# Side-chain replacements in a minibinder against an MSMEG_6728 family protein

A tryptophan in a surface loop marks the binding site on this target, an MSMEG_6728 family protein from Actinomycetes. Beside it runs a helix carrying an isoleucine among charged residues. A 91-residue minibinder lays its β-sheet across both.

Target sequence: MQTFLPVPDLRASARALDSKRLGKQRIETLQIMRALTVPGYGWQHHPAVRMWRGYRPAVMAYQRETCDAWTDRGYADTCLEKTEAALALDPEDAAR

Starting binder sequence: DEEDRLTVFVDIYRHGENLLVLIAVMDGKGRDGLILDATIPDTEEGIRKLIERAVEEAKGLSKDQRERLRRALEEIFKSFKEPDQEFTADV

Predicted starting complex, target first:
């Protein structure tokens, strides 16, 4: 699991990725959000997840840019909706 | 034939006695297929069962695509050596 954020401008960062890397980044960003919000998610101890703890709005903003770049290239995306659903969960004591 | 090609991503992270595994499959049109995220025992049996699960859950694939996916996953887990490793394969 990794995030690839080469520049501060999230839109430019997403659009700098080649298609294969961009495709993967959408899936990994979904994983990071799930690791931040889903109780017992196994990846929660991964260094990439720790780097984003407390920065969910930024993770979501980057996901919007990566998924927008993906669809602008003519591909279908399912990761944006899933990431928004994960963000809607309460990660602290999110056992409901 | 390029549209018949699959791109497979596998992320593997060894944590304790377990492997944390992401398996994701996209078709040649960039359409998301399987996104499988699992914690499994770090054993040959755990890996074999995960591969079987991934092939079964990868909906919309032809029989030939499923077999190519299976072989790619087997090679990836055979090649896996580092505690935190990523793979990309076109199959």
């Amino acid at each position: 699991m990794q995030t690839f954020l080469p520049v501060p401008d999230l839109r430019a960062s997403a659009r700098a990725l080649d298609s294969k890397r961009l495709g993967k980044q959408r899936i990994e960003t979904l994983q990071i959000m799930r690791a931040l919000t889903v109780p017992g998610y196994g990846w929660q101890h991964h260094p990439a997840v720790r780097m984003w703890r407390g920065y969910r709005p930024a993770v979501m903003a980057y996901q919007r840019e990566t998924c927008d770049a993906w669809t602008d290239r003519g591909y279908a995306d399912t990761c944006l909706e899933k990431t928004e659903a994960a963000l809607a969960l309460d990660p602290e004591d999110a056992a409901r | 034939d390029e549209e018949d090609r699959l791109t497979v991503f596998v992320d593997i992270y060894r944590h304790g006695e377990n492997l944390l595994v992401l398996i994701a499959v996209m078709d040649g049109k960039g359409r998301d297929g399987l996104i499988l995220d699992a914690t499994i025992p770090d054993t040959e049996e755990g890996i074999r069962k995960l591969i079987e699960r991934a092939v079964e859950e990868a909906k919309g694939l032809s029989k030939d695509q499923r077999e190519r996916l299976r072989r790619a996953l087997e090679e990836i887990f055979k090649s896996f050596k580092e505690p935190d490793q990523e793979f990309t394969a076109d199959v």

All structures and binding changes here come from a prediction model, not from measurement. Each mutant is built from and compared with the working design, the best so far. Replacements always refer to the binder.

## Leu20Ile, Asp37Glu and Glu86Tyr

This mutant, combining Leu20Ile, Asp37Glu and Glu86Tyr, is predicted to bind worse. Ile20 preserves contact with the target's Gly42 and Trp43. Glu37 gains a salt bridge to target Arg34 but drops the hydrogen bonds to Gln31 and Trp43, while Tyr86 forfeits a salt bridge to target Lys24. Either loss could contribute.

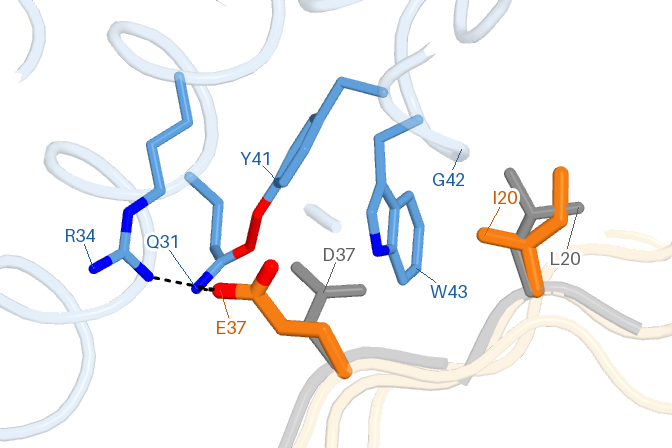
Asp37Glu and Leu20Ile near target Gln31, Arg34, Tyr41 and Trp43, with old side chains gray, new ones orange and target residues blue. These views use one predicted model apiece and draw its polar contacts as dashes; the text follows the consensus of the predictions, so the two can differ.

## Asp32Glu

Asp32Glu leaves predicted binding essentially unchanged and is not retained. Either acid in this binder loop pairs with the target's Arg26 and hydrogen-bonds to Thr78. Glutamate loses the other Thr78 contacts, apparently at little cost.

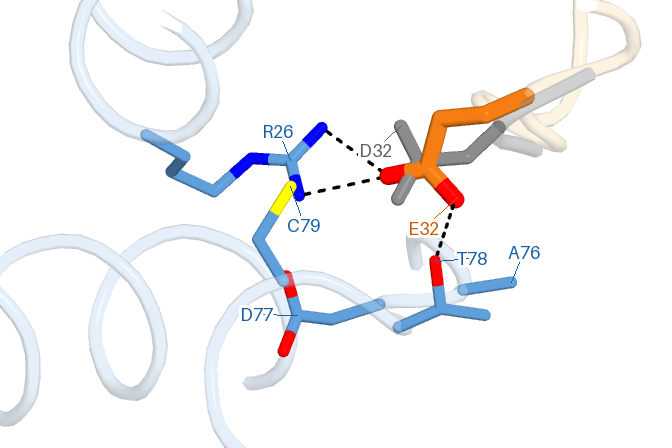
Asp32Glu beside target Arg26, Asp77 and Thr78.

## Phe9Gln, Asp37Ala and Glu86Asp

With Phe9Gln, Asp37Ala and Glu86Asp, the mutant ranks far worse. The model cannot place it reliably, so its contacts are unknown. The replacements remove an aromatic ring from the target's Lys24 and Ile27, strip position 37 of its hydrogen-bonding group and shorten an acid paired with Lys24.

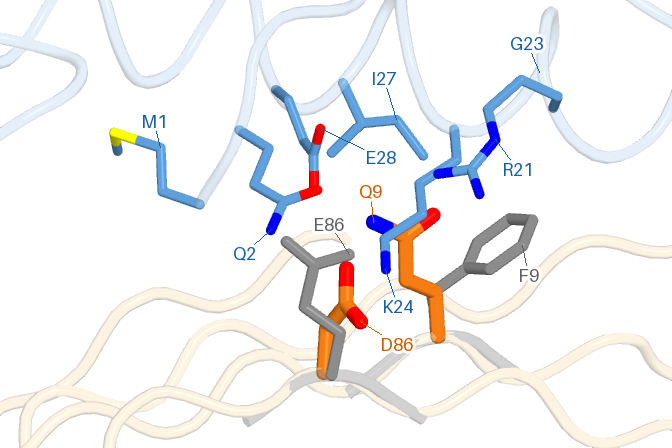
Phe9Gln and Glu86Asp overlaid on the working design's pose, near target Gln2, Lys24 and Ile27.

## Asp37Glu

Asp37Glu alone is expected to give a weaker binder. On the third strand, aspartate hydrogen-bonds to the target's Gln31, Tyr41 and Trp43, whereas glutamate merely rests against the two rings. The longer acid probably fits this spot poorly.

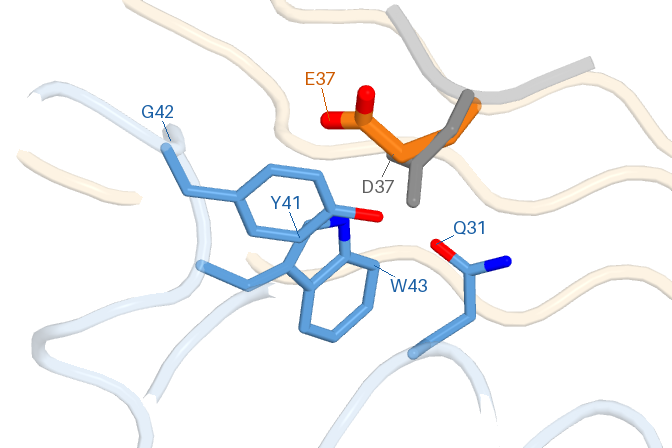
Asp37Glu among target Gln31, Tyr41 and Trp43.

## Tyr13Pro, Ile35Leu and Asp37Val

Predicted binding is much weaker after Tyr13Pro, Ile35Leu and Asp37Val. No dependable complex emerges. Proline removes a ring that lay against the target's Trp43 and His46 and may disrupt the first strand, although changes beside target Ile27 and Tyr41 could also matter.

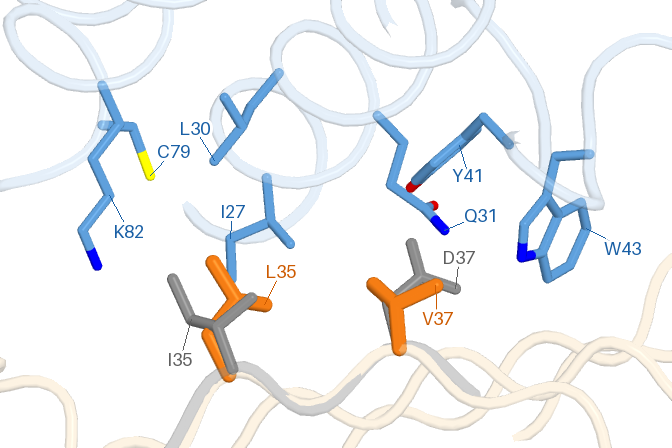
Asp37Val and Ile35Leu overlaid on the working design's pose, near target Ile27, Gln31 and Tyr41.

## Leu20Asp and Asp37Pro

The mutant carrying Leu20Asp and Asp37Pro ranks better and becomes the working design. Asp20, on the second strand, stays against the target's Trp43 and adds a hydrogen bond to its backbone, which leucine's side chain cannot make. Pro37 leans on target Tyr41, and binder Tyr13 now reaches target Pro47. The hydrogen bonds of Asp37 seem dispensable in this combination, but neither replacement can be credited alone.

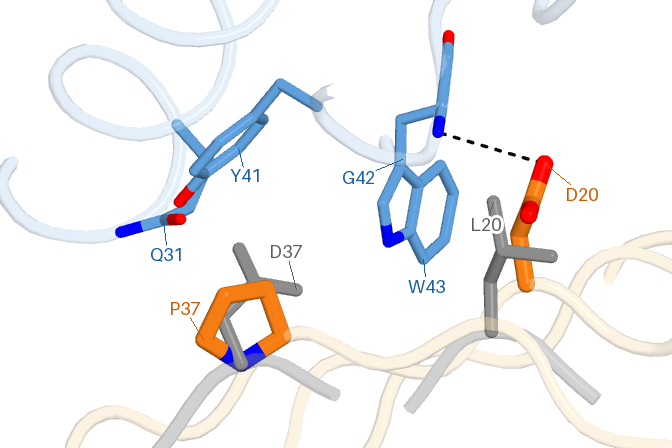
Asp37Pro and Leu20Asp beside target Gln31, Tyr41, Gly42 and Trp43.

## Phe9Arg and Glu86Asp

Phe9Arg with Glu86Asp is predicted to bind far worse. The binding geometry is uncertain. In the working design, Phe9 lies along the target's Lys20 and Lys24, while Glu86 pairs with Arg21 and Lys24. Arginine may be repelled by this basic patch, and aspartate may fall short of it.

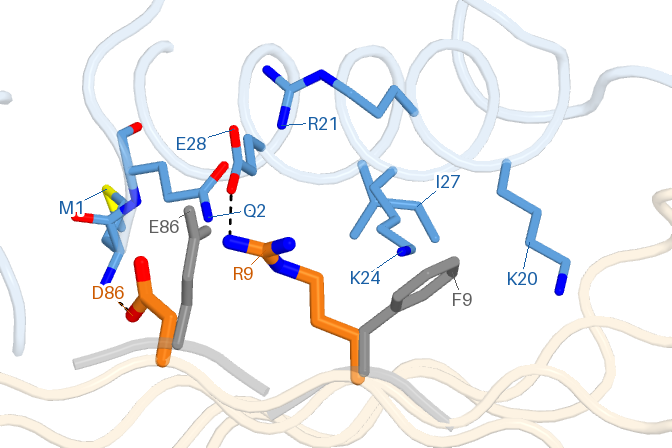
Glu86Asp and Phe9Arg near target Lys20, Arg21 and Lys24.

## Tyr13Met, Gly30Phe and Phe87Glu

Together, Tyr13Met, Gly30Phe and Phe87Glu rank much worse. The model settles on no trustworthy arrangement. Methionine gives up a ring that spans the target's Trp43, His45, His46 and Pro47. Binder Gly30 and Phe87 only graze the target, so replacing them might instead strain a loop or destabilize the sheet.

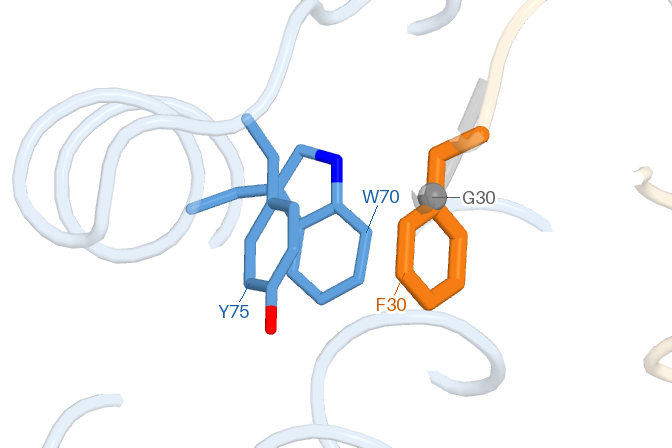
Gly30Phe overlaid on the working design's pose, beside target Trp70 and Tyr75.

## Ala24Gly, Met26Glu and Glu86Ile

Ala24Gly, Met26Glu and Glu86Ile yield what is expected to be a much weaker binder. Its placement is unresolved. Glycine removes a methyl group from against the target's Ile27, glutamate brings charge to a nonpolar contact with Gly23, Ile27 and Trp70, and isoleucine cannot form the salt bridges of Glu86. Each is a plausible liability.

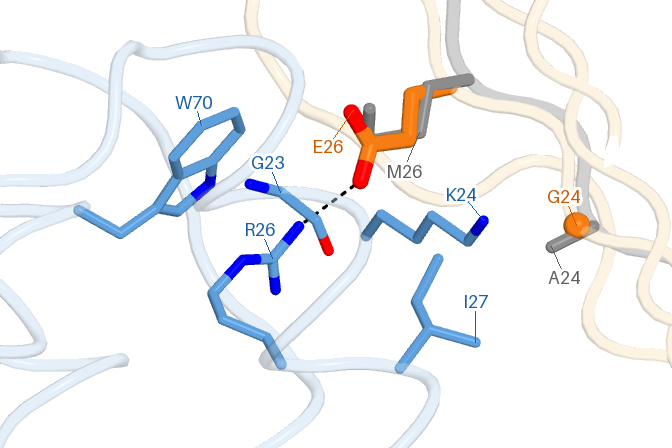
Met26Glu and Ala24Gly near target Gly23, Ile27 and Trp70.

## His15Asp

Predicted binding is stronger with His15Asp, which joins the working design. On the first strand, histidine only brushes the target's His45, whereas aspartate sits against it and forms a hydrogen bond. A short carboxylate is a natural partner for an imidazole NH, which probably explains the gain. Binder Glu86 also picks up a hydrogen bond to the backbone of target Met1.

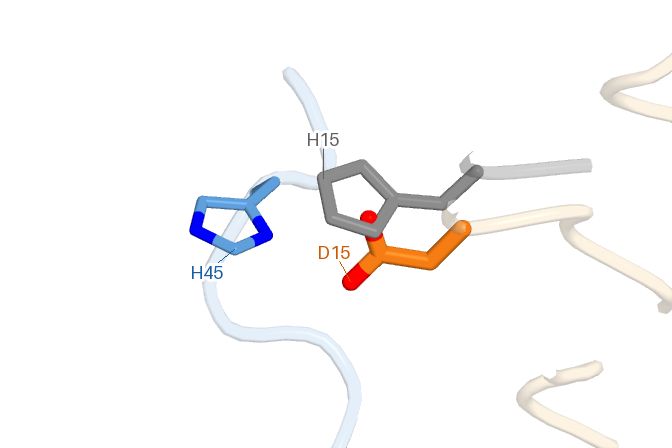
His15Asp beside target His45.

## Tyr13Ser, Val21Leu and Ile35Phe

The Tyr13Ser, Val21Leu and Ile35Phe mutant is predicted to bind far worse. Serine abandons tyrosine's broad contact with the target loop, including a hydrogen bond to the His45 backbone. Leu21 remains peripheral, while Phe35 extends from target Ile27 to Leu30, Gln31 and Arg34. Losing the tyrosine is a likely cause, though it is not tested alone.

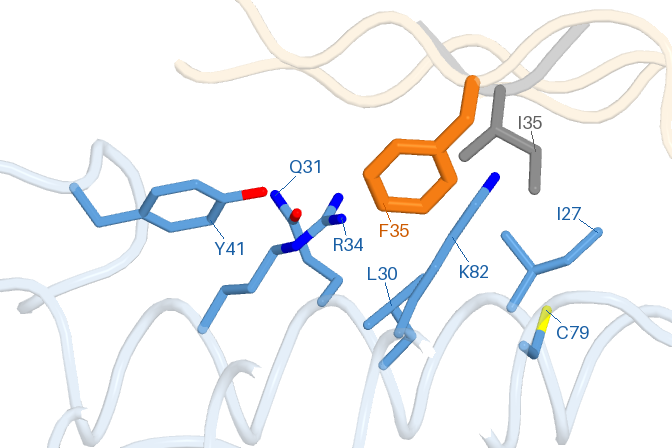
Ile35Phe beside target Ile27, Leu30, Gln31 and Arg34.

## Asp20Arg and Ile35Asp

Asp20Arg plus Ile35Asp ranks much worse. Arg20 hydrogen-bonds to the backbone of the target's Gly42 instead of Trp43, and binder Tyr13 loses its hold on target His45. Asp35 gains salt bridges to target Arg34 and Lys82 but leaves Ile27. These exposed ion pairs apparently cannot offset the losses.

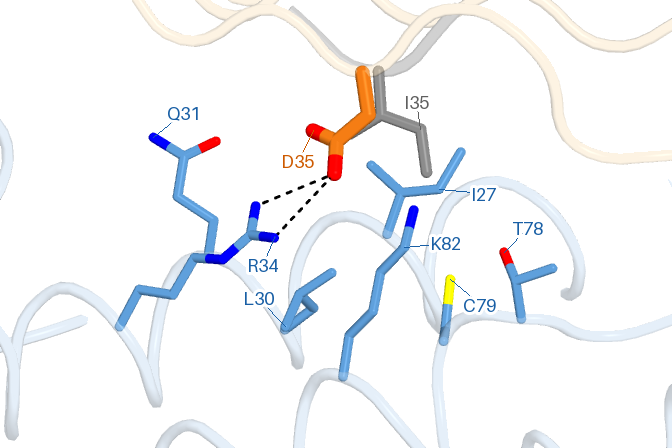
Ile35Asp near target Ile27, Arg34 and Lys82.

## Asp20His and Gly46Asn

With Asp20His and Gly46Asn, predicted binding is weaker. Like arginine, histidine bonds to the backbone of the target's Gly42 rather than Trp43, and binder Tyr13 again loses its hydrogen bond to target His45. Aspartate may hold this loop in better register, although Asn46, in a binder helix with no lasting target contact, could act indirectly.

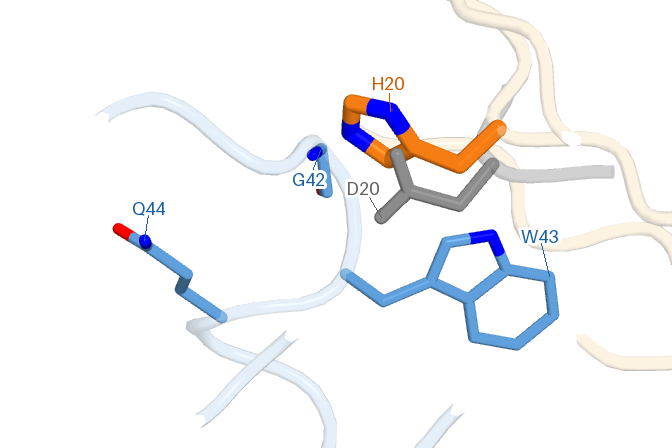
Asp20His beside target Gly42, Trp43 and Gln44.

## Asp20Ile, Ala24Ile and Glu86Trp

A much weaker binder is expected from Asp20Ile, Ala24Ile and Glu86Trp. Ile20 touches the target loop but loses the aspartate's hydrogen bond, and Ile24 still meets target Ile27. Trp86 lies against target Arg21 and Lys24 without the former salt bridges or the hydrogen bonds to Met1 and Gln2. Binder Asp11 and Tyr13 also leave target Trp43, suggesting that the sheet shifts.

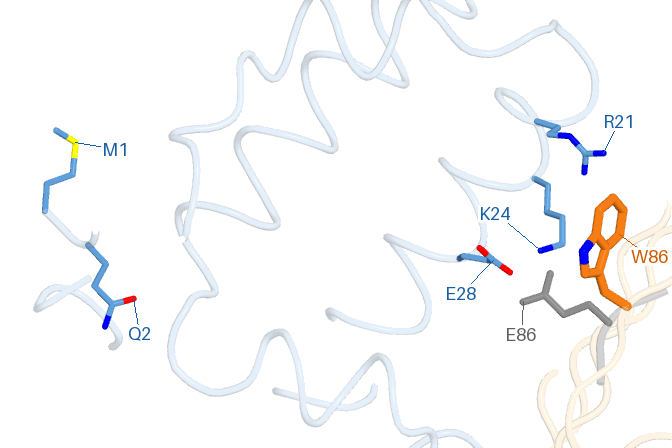
Glu86Trp near target Met1, Gln2, Arg21 and Lys24.

## Gly33Asp, Leu61Ile and Glu67Arg

The mutant with Gly33Asp, Leu61Ile and Glu67Arg is predicted to bind better, and all three are carried forward. These strand, loop and helix positions make no persistent target contact before or after. Binder Asp32 moves away from the like charge of target Asp77 but also loses its hydrogen bond to Thr78. The contacts do not clearly explain the gain.

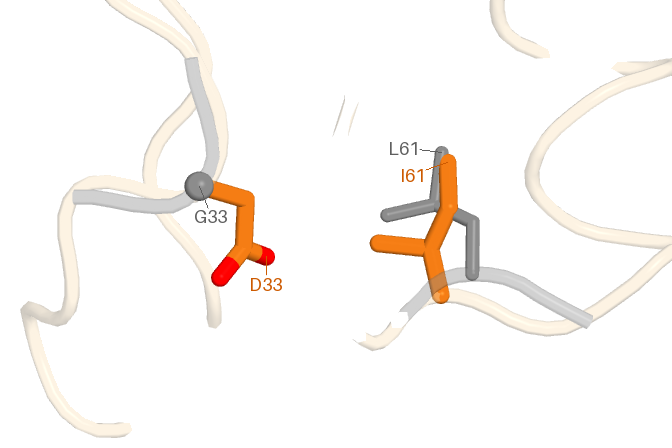
Gly33Asp and Leu61Ile, with no target residue close enough to be drawn.

## Lys59Glu

Lys59Glu ranks about the same and is not adopted. Neither side chain in this binder loop engages the target, consistent with the charge reversal having little effect.

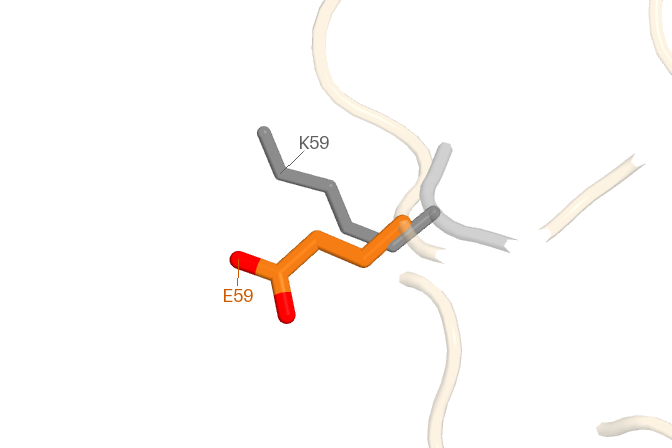
Lys59Glu, with no target residue close enough to be drawn.

## The final design and what the target favors

The best design carries His15Asp, Leu20Asp, Gly33Asp, Asp37Pro, Leu61Ile and Glu67Arg. It ranks far better than the start, and its interface is predicted with confidence.

Final binder sequence: DEEDRLTVFVDIYRDGENLDVLIAVMDGKGRDDLILPATIPDTEEGIRKLIERAVEEAKGISKDQRRRLRRALEEIFKSFKEPDQEFTADV

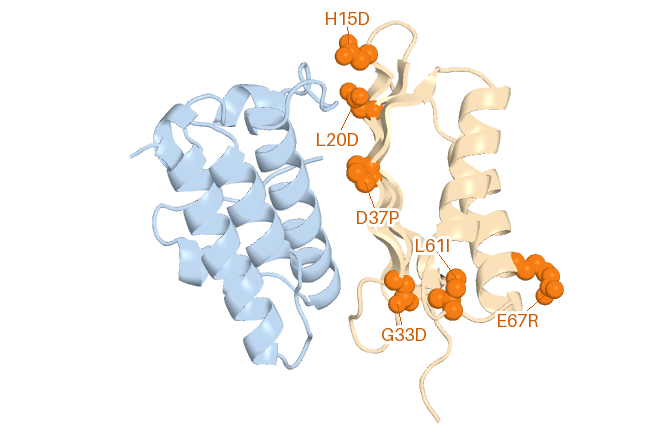
The final complex, with the target pale blue, the binder pale orange and side chains that differ from the start as orange spheres.

Along the target's Trp43 loop, the predictions favor a broad aromatic ring at binder position 13 and short acids nearby: Asp15 for His45 and Asp20 for the Trp43 backbone, with Asp84 retained against His46. Proline at 37 suits target Tyr41, at least alongside Asp20.

Against the target helix, the modelled interface uses nonpolar binder residues: Leu22, Ala24 and Ile35 around Ile27, Met26 against Trp70, and Phe9 along the lysines. Binder acids meet the surrounding positive charges, with Asp11 and Glu86 at Lys24, Asp90 at Lys20, and either aspartate or glutamate at 32 for Arg26.

The predictions disfavor lengthening Asp37 to glutamate. Mutants that replace Phe9, Tyr13, Asp20 or Glu86, or put charge at 26 or 35, also rank worse, although these changes always come with others and their individual costs remain uncertain.